Tuning a minibinder against an IPExxxVDY family protein

The binder covers a patch on an IPExxxVDY family protein from Flavobacteriales, where a helix displays a tyrosine, an arginine and a tryptophan, bordered by loops and a strand. All structures and binding effects described here are computed predictions, however plausible, and none has been measured.

Target sequence: MITLSFIKRNNQANKISTFARMAKQKKYTLTFEQTFDFDMVGICSHHSDYRLAWGINKCLTIHLSRCEEDYIVTNKKGEAVSSHSMYEFADEENRLDYFLVKNKMHGNYLIPEKPSIDFFLFLCDNVTIDIEQLTKQLKEVTSVLGVFPFEPEDIDSAEYLVFR

Starting binder, 87 residues: GLRDIRAMSPAERREFVRETAKSMVAFRLFPGIRLDDEEGEELIRELGEETLEELLDEVDFDAIETLAEAEDAADDIIDELLRRARQ

Predicted starting complex, target first:
Amino acid sequence: MITLSFIKRNNQANKISTFARMAKQKKYTLTFEQTFDFDMVGICSHHSDYRLAWGINKCLTIHLSRCEEDYIVTNKKGEAVSSHSMYEFADEENRLDYFLVKNKMHGNYLIPEKPSIDFFLFLCDNVTIDIEQLTKQLKEVTSVLGVFPFEPEDIDSAEYLVFR
Amino acid sequence: GLRDIRAMSPAERREFVRETAKSMVAFRLFPGIRLDDEEGEELIRELGEETLEELLDEVDFDAIETLAEAEDAADDIIDELLRRARQ
């Protein structure tokens, strides 16, 4: 499983690109495995999304900003179920993108198997940032009660997440 | 970079909370953009710079000993500043 570690790639860039890749590989789908192009960290906090994002910016010296569009969770029919506040930062120096997404909105979850997590921080295409060091830094943010790294392979809902 | 609030005098804590409030209110009202220092000062002038100083004068800075307490004080000041600006 770990030896199939192409998980840090952005393989879900757009609908047409995803479809073409899947169609091209259908003859080999009997051994098809999920890959993830992001690392993920769960954050527990009692504060609002803006307060947490502000604190993370200050502590990590990054520039999360509120996305014009929230992250939309859809059901199996493609219908919008919930809208989750999202902050983003494109880190050109380290060649990765950050996304901070609120987990629970009006009784609906981004990642329902982790209901005690208030926010998730995703690091897309991350090959530079040490997640253990990031976790230690995040614990110093005053709004943060707890920080928990997760492997996307262990989270059923993670395969449906698309950030670009 | 954490600040050691306990090492600050009450006057230094006041200035820290003032600057924190300015940064937070800019982000709270305009979370999709970054305001530079001059834009942040202009925002404070529009919201009520005299009101901000009055609210700061009401805080017991001797009682603020942690970064979390200082930031909570700043957030409380912003809530009241925005409430008064709507009147």
């Amino acid at each position: 499983m770990i030896t199939l570690s192409f998980i840090k790639r952005n393989n879900q860039a757009n609908k047409i690109s995803t479809f073409a890749r899947m169609a091209k590989q259908k003859k080999y789908t009997l051994t098809f495995e999920q890959t993830f192009d992001f690392d993920m960290v769960g954050i527990c906090s009692h504060h609002s999304d803006y307060r947490l994002a502000w604190g993370i910016n200050k502590c990590l010296t990054i520039h999360l900003s509120r996305c014009e569009e929230d992250y939309i969770v859809t059901n199996k029919k493609g219908e919008a179920v919930s809208s989750h506040s999202m902050y983003e930062f494109a880190d050109e120096e380290n060649r990765l993108d950050y996304f901070l997404v609120k987990n629970k909105m009006h009784g609906n979850y981004l990642i329902p198997e982790k209901p005690s997590i208030d926010f998730f921080l995703f690091l897309c295409d991350n090959v530079t940032i040490d997640i253990e060091q990031l976790t230690k830094q995040l614990k110093e943010v005053t709004s943060v009660l707890g920080v928990f790294p997760f492997e996307p392979e262990d989270i059923d809902s993670a395969e449906y997440l698309v950030f670009r | 970079g954490l600040r050691d609030i306990r090492a600050m005098s009450p006057a230094e804590r006041r200035e820290f909370v003032r600057e924190t409030a300015k940064s937070m209110v800019a982000f709270r009202l305009f979370p999709g953009i970054r305001l530079d220092d001059e834009e942040g000062e202009e925002l404070i002038r529009e919201l009520g710079e005299e009101t901000l100083e009055e609210l700061l004068d009401e805080v017991d800075f001797d009682a603020i000993e942690t970064l979390a307490e200082a930031e909570d004080a700043a957030d409380d000041i912003i809530d009241e500043l925005l409430r008064r600006a709507r009147q």

The target's helix carries Y50, R51, A53 and W54, with Y87 on the strand and H47, H63, R66 and T142 in loops. The binder meets this surface with helix 1, the loop after it, and helix 4. Mutations are always in the binder, and each mutant is made from and compared with the running best, initially the starting design.

The first mutant changes P to Y at position 31 and L to E at position 67. The loop proline rests on the target's R66 and shares a backbone hydrogen bond with it, while the helix 4 leucine lies against the target's T142. The mutant ranks far worse, with no reliable placement on the target. Losing proline's stiffness may loosen the loop, or glutamate may be a poor substitute for a nonpolar contact.

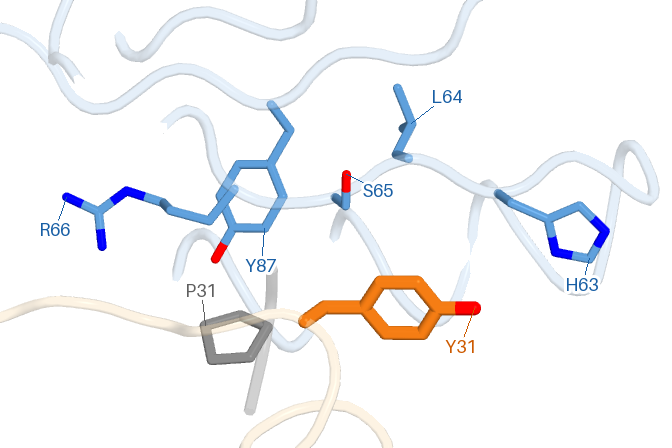
P to Y at position 31 near the target's H63, R66 and Y87, with the old side chain gray, the new one orange and target residues blue. Throughout, dashed lines are the polar contacts of just the one model drawn; the text counts only contacts that most of the models share.

Next come R to I at position 28, R to L at position 34 and D to W at position 72. On the target, these residues respectively hydrogen-bond to Y50, lean on H63 and form a salt bridge with R51. The predicted effect is negative. I28 still touches the target's Y50 but cannot hydrogen-bond, L34 only grazes its H63, and W72 brushes its H47. The lost polar pairings are a likely cost.

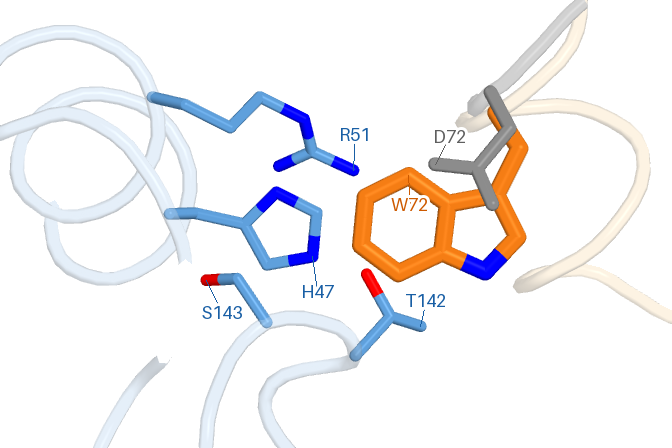
D to W at position 72, with the target's H47, R51 and T142.

Mutant 3 has L to N at position 2 and E to M at position 71. L2 scarcely reaches the target's E140, whereas E71, in helix 4, pairs with the target's R51, lies against W54 and hydrogen-bonds to T142. This is a far poorer predicted binder, and no convincing complex emerges. Methionine has similar reach to glutamate but no charge, making position 71 the likelier cause.

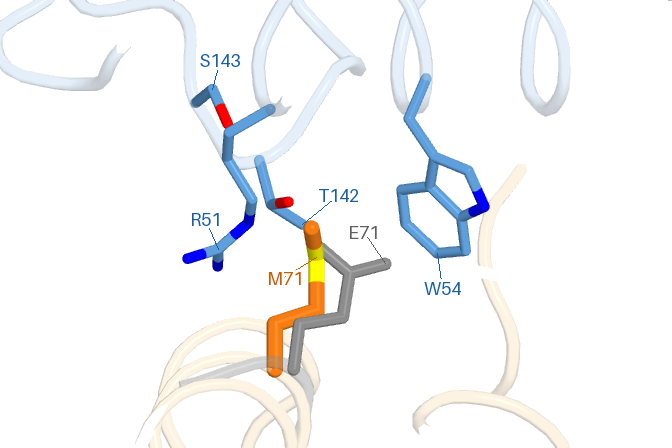
E to M at position 71, overlaid on the starting pose beside the target's R51, W54 and T142.

Mutant 4 combines R to A at position 28, G to L at position 32 and R to L at position 34. The arginines contact the target's Y50 and H63, and the glycine skims its S65 and R66. The combination is computed to be highly unfavorable, leaving the binding mode uncertain. Alanine gives up the hydrogen bond to the tyrosine, and leucine may not fit a loop conformation that glycine allows.

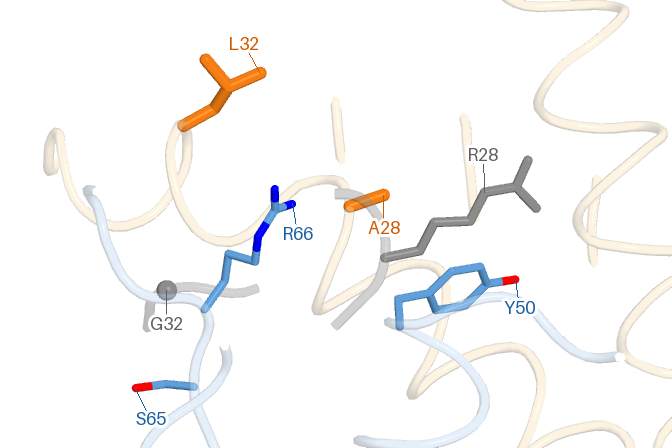
R to A at position 28 and G to L at position 32, overlaid on the starting pose near the target's Y50, S65 and R66.

The next pair is F to V at position 27 and A to L at position 68. F27, in helix 1, nestles among the target's Y50, A53, W54 and Y87, and A68 touches its T142. The result ranks far worse and cannot be placed with confidence. Short, branched valine may underfill the hollow, while leucine may crowd the threonine.

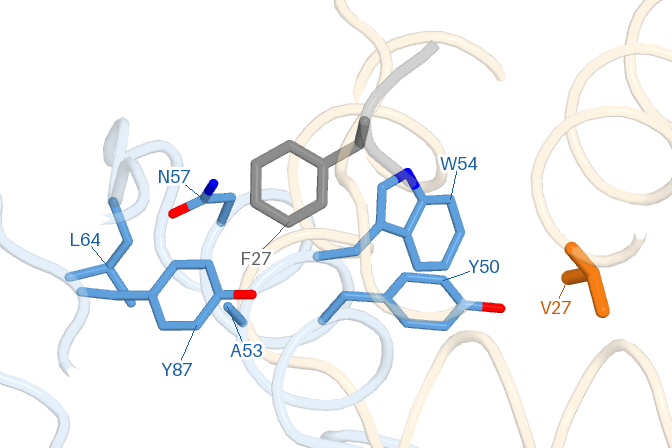
F to V at position 27, overlaid on the starting pose among the target's Y50, A53, W54 and Y87.

Mutant 6 makes F to L at position 27, A to V at position 68 and E to A at position 71. These sites touch the target's aromatic hollow, its T142 and its R51, respectively. The predicted effect is strongly negative, with no dependable structure for the complex. Alanine cannot keep the salt bridge, but the three mutations cannot be judged separately here.

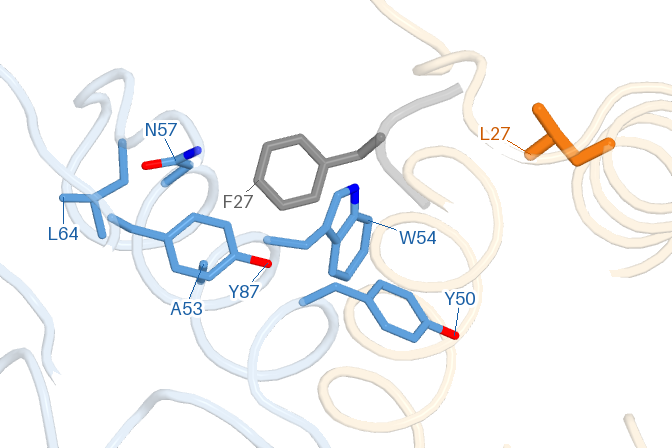
F to L at position 27, overlaid on the starting pose among the target's Y50, A53, W54 and Y87.

Then come S to L at position 23, E to L at position 71 and D to S at position 72. The serine hydrogen-bonds to the target's W54, and both acids pair with its R51. This mutant ranks far worse, and its position on the target is unresolved. Removing two acids beside one arginine plausibly costs more than added leucines can repay.

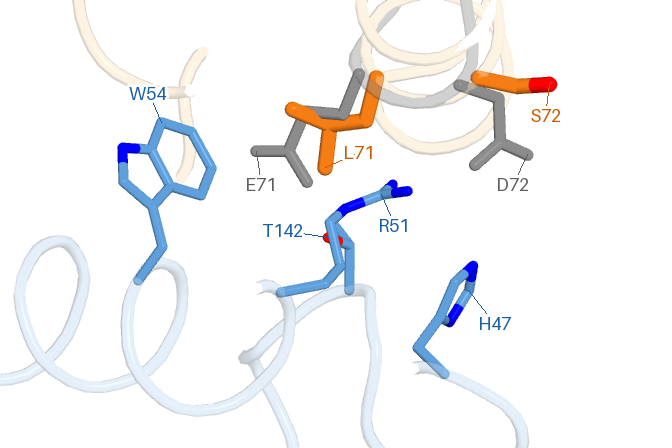
E to L at position 71 and D to S at position 72, overlaid on the starting pose near the target's R51, W54 and T142.

Mutant 8 carries L to K at position 2, R to T at position 34 and E to I at position 71. The original residues graze the target's E140, rest on its H63 and bridge to its R51, respectively. It is a poorer predicted binder. K2 remains marginal, T34 makes no lasting contact, and I71 keeps the packing on the target's W54 and T142 without the polar bonds. The binder's R28 also loses its hydrogen bond and A68 its contact. Packing alone seems not to replace glutamate's charge.

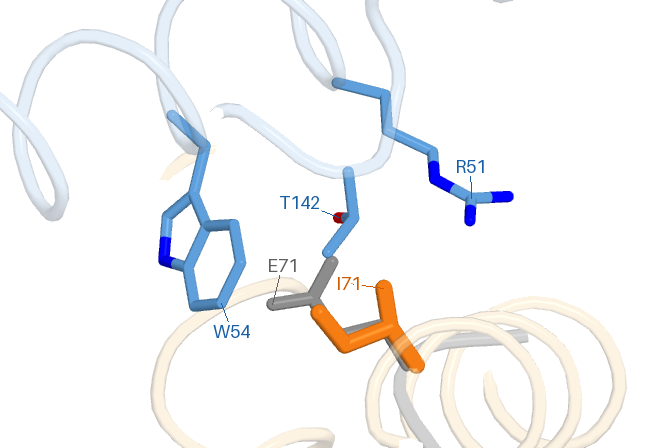
E to I at position 71, with the target's R51, W54 and T142.

In mutant 9, L to K at position 2 accompanies A to V at position 68 and E to K at position 71. L2 is peripheral, A68 touches the target's T142, and E71 pairs with its R51. The set is computed to be very unfavorable, and no trustworthy pose results. Lysine would put a positive charge beside the arginine, probably turning attraction into repulsion.

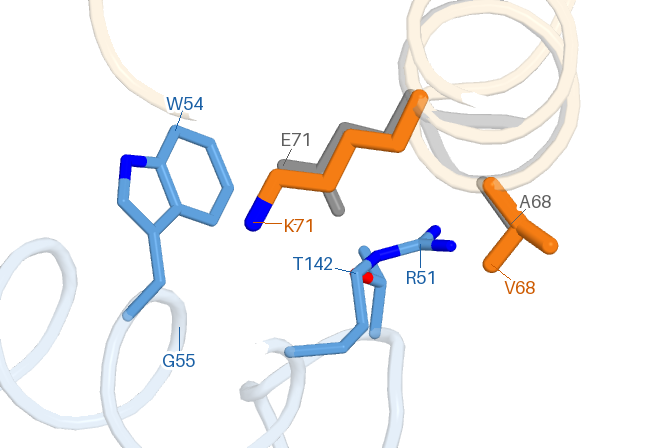
E to K at position 71 and A to V at position 68, overlaid on the starting pose near the target's R51, W54 and T142.

Mutant 10 brings together F to V at position 27, P to E at position 31 and G to F at position 32. F27 occupies the hollow, and the two loop residues lie by the target's R66. It ranks far worse, without a settled binding mode. Underfilling the hollow and reshaping the loop could each contribute.

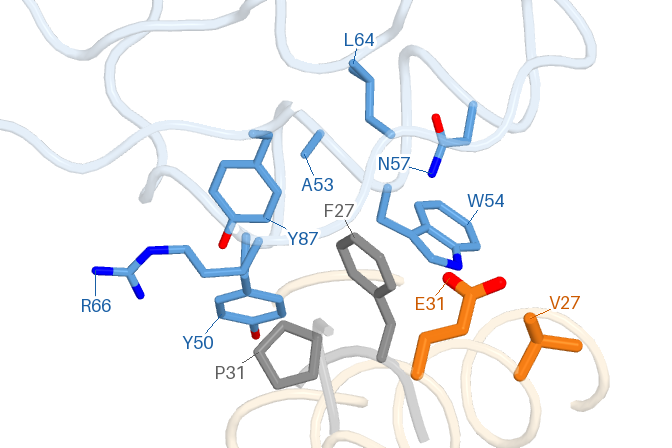
F to V at position 27 and P to E at position 31, overlaid on the starting pose near the target's Y50, W54, R66 and Y87.

Next are M to D at position 24 and D to E at position 75. M24, in helix 1, lies across the target's R51 and W54, while D75, in helix 4, hydrogen-bonds to its Y50 and pairs with R51. Predicted binding is far poorer, and the placement is unreliable. Aspartate may be costly to bury against tryptophan, and even the conservative lengthening at position 75 could misalign its bonds.

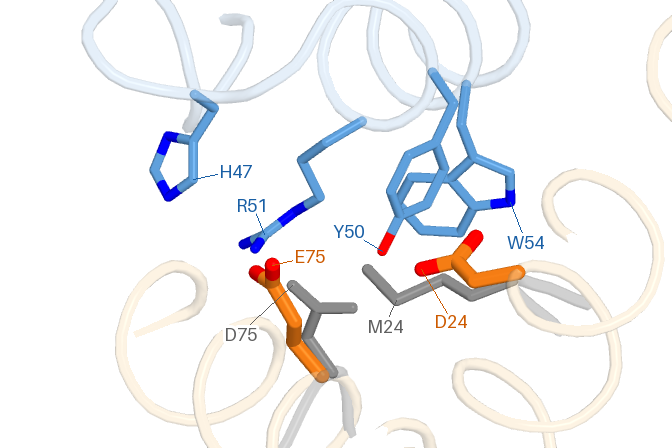
M to D at position 24 and D to E at position 75, overlaid on the starting pose near the target's Y50, R51 and W54.

Mutant 12 pairs R to L at position 34 with E to I at position 71, where the old side chains meet the target's H63 and R51. The predicted effect is strongly negative, and no clear pose is found. The missing salt bridge is again suspect. Yet each mutation appeared earlier in a mutant that kept a pose, so the contacts do not explain the size of this drop.

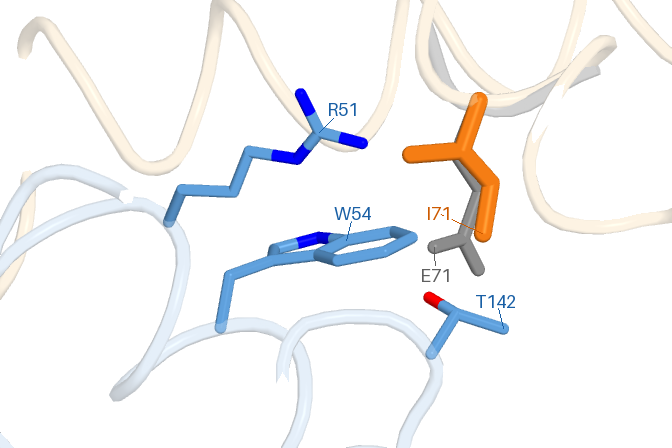
E to I at position 71, with the target's R51, W54 and T142.

Mutant 13 changes I to G at position 33 and A to E at position 68. The loop isoleucine has no regular target contact, and the alanine touches the target's T142. This one ranks better and becomes the running best, so both mutations carry forward. G33 stays clear of the target, while E68 lightly touches its H47, R51 and T142. Another acid near the arginine may help, as may a more flexible loop, but such faint contacts settle little.

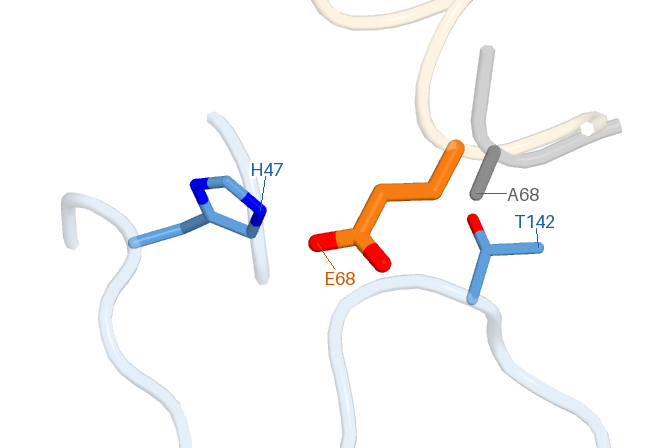
A to E at position 68, with the target's H47 and T142.

On that background come R to E at position 3, L to A at position 43 and L to Q at position 67. Only L67 has a steady contact, with the target's T142. The mutant is computed to be unfavorable. Q67 hydrogen-bonds to that threonine, and the binder's L35 newly meets the target's W54, N57 and K58. Extra contacts need not improve a prediction: position 67 may prefer nonpolar packing, or trimming L43 may unsettle the binder's helix 2.

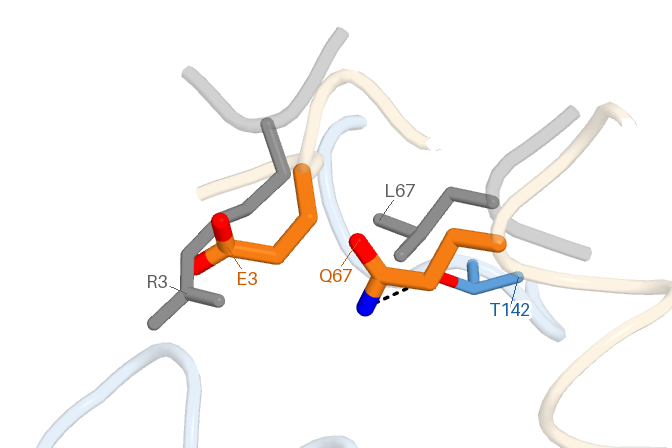
L to Q at position 67 and R to E at position 3, with the target's T142.

Mutant 15 has F to L at position 27, L to M at position 67 and I to L at position 78. F27 sits in the hollow, L67 touches the target's T142, and I78, in helix 4, just reaches its Y50. It is a better predicted binder, and all three mutations enter the running best. L27 keeps the hollow's contacts and adds a backbone hydrogen bond to the target's Y87, M67 stays on the threonine, and L78 packs against the tyrosine. The binder's D75 now also packs on that tyrosine, and F16 meets the target's W54 as S23 lets go. Leucine may seat helix 1 more snugly, though no mutation is isolated. Its poor showing in mutant 6 may reflect its companions there, including the loss of E71.

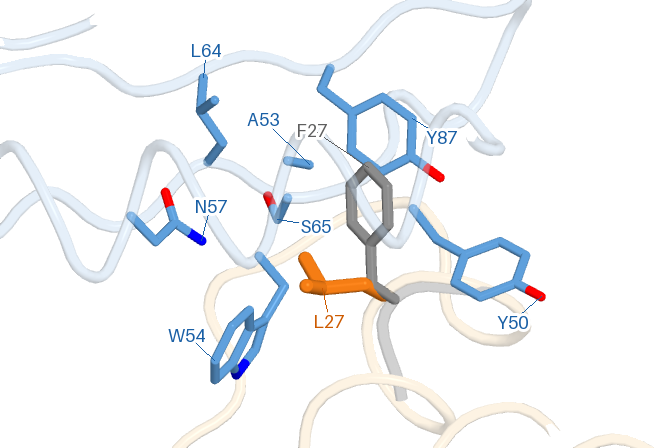
F to L at position 27 among the target's Y50, A53, W54 and Y87, with the previous binder superimposed.

The following mutant makes F to L at position 16 and T to S at position 20, both helix 1 residues resting on the target's W54. It ranks far worse. S20 retains its contact and the binder's M67 gains one with the tryptophan, but L16 no longer holds on. Smaller side chains probably cover the broad indole ring less well.

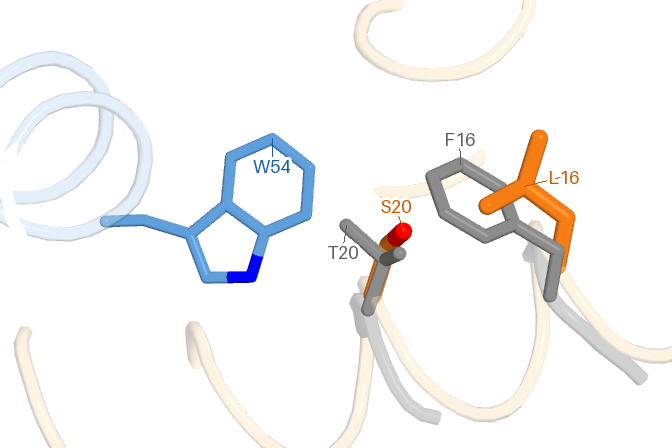
F to L at position 16 and T to S at position 20, with the target's W54.

Mutant 17 combines A to R at position 7, L to F at position 27 and A to G at position 74. Neither alanine steadily touches the target, while L27 fills the hollow and bonds through its backbone to the target's Y87. The predicted effect is strongly negative. The pose shifts, and F27 packs in the hollow without that bond. The binder's S23 regains its bond to the target's W54, but F16, M24 and M67 lose contact with the target's W54, Y50 and T142, respectively. The larger ring may displace helix 1, and glycine may weaken helix 4.

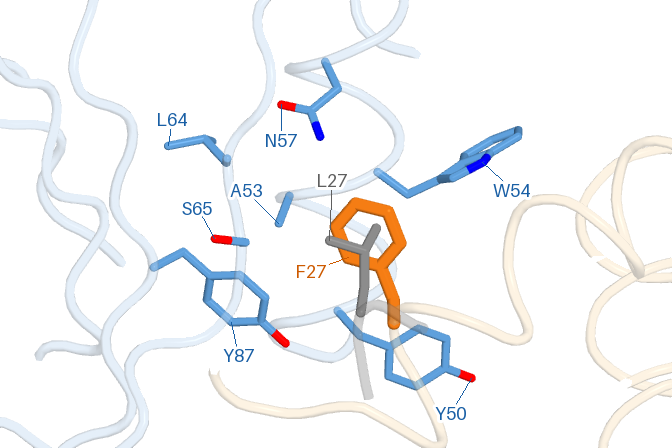
L to F at position 27, with the target's Y50, A53, W54 and Y87.

Mutant 18 sets L to F at position 27, in the hollow, alongside G to L at position 40, a helix 2 site with no steady target contact. It is a much poorer predicted binder. L40 stays off the target, and the binder's E68 leaves the target's T142. Once more the backbone bond disappears, F16 loses the tryptophan and S23 regains it. The repeated pattern suggests that leucine suits position 27 in this background, although the reversal is never tested alone.

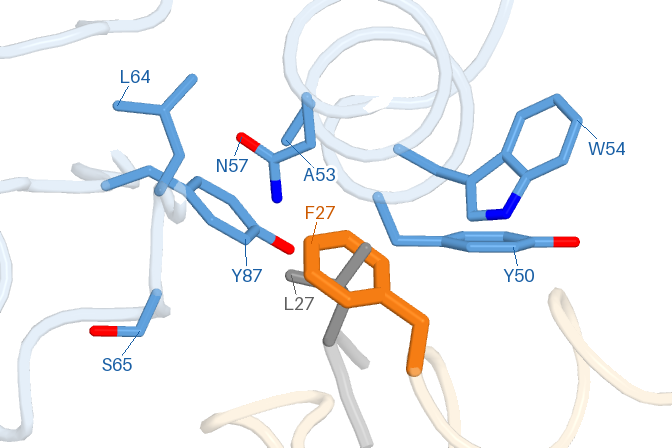
L to F at position 27, with the target's Y50, A53, W54 and Y87.

The overall best is mutant 15, which ranks far better than the start and has a confidently predicted interface. It carries leucines at positions 27 and 78, glycine at 33, methionine at 67 and glutamate at 68.

Final sequence: GLRDIRAMSPAERREFVRETAKSMVALRLFPGGRLDDEEGEELIRELGEETLEELLDEVDFDAIETMEEAEDAADDILDELLRRARQ

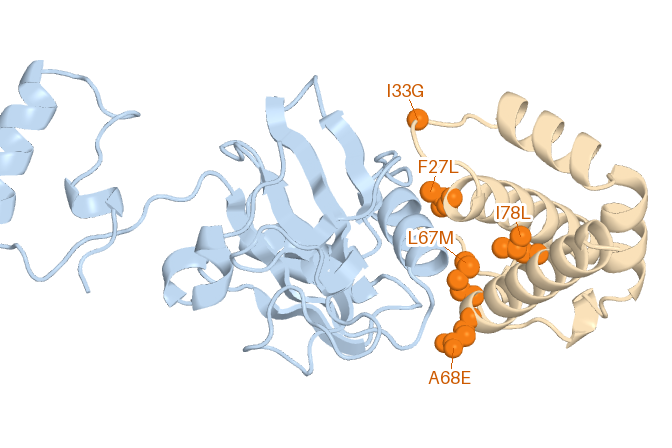
The final complex, with the target pale blue, the binder pale orange and side chains that differ from the start as orange spheres.

The predictions favor a binder that covers the target's aromatic residues and surrounds its R51 with acids. On helix 1, F16, T20 and M24 cover the target's W54, leucine at position 27 fills the hollow reaching to Y87, and R28 hydrogen-bonds to Y50. In the loop, P31 and G32 hold the backbone against the target's R66. On helix 4, E71, D72 and D75 pair with the target's R51, while M67 and E68 rest on T142 and L78 on Y50.

The clearest thing to avoid is replacing the binder's E71, since every mutant that does so ranks worse. The predictions also disfavor valine at position 27, smaller residues at 16 and 20, charge at 24, polar replacements at 67 and bulky ones at 31 and 32. Because every mutant combines mutations, these preferences remain inferences.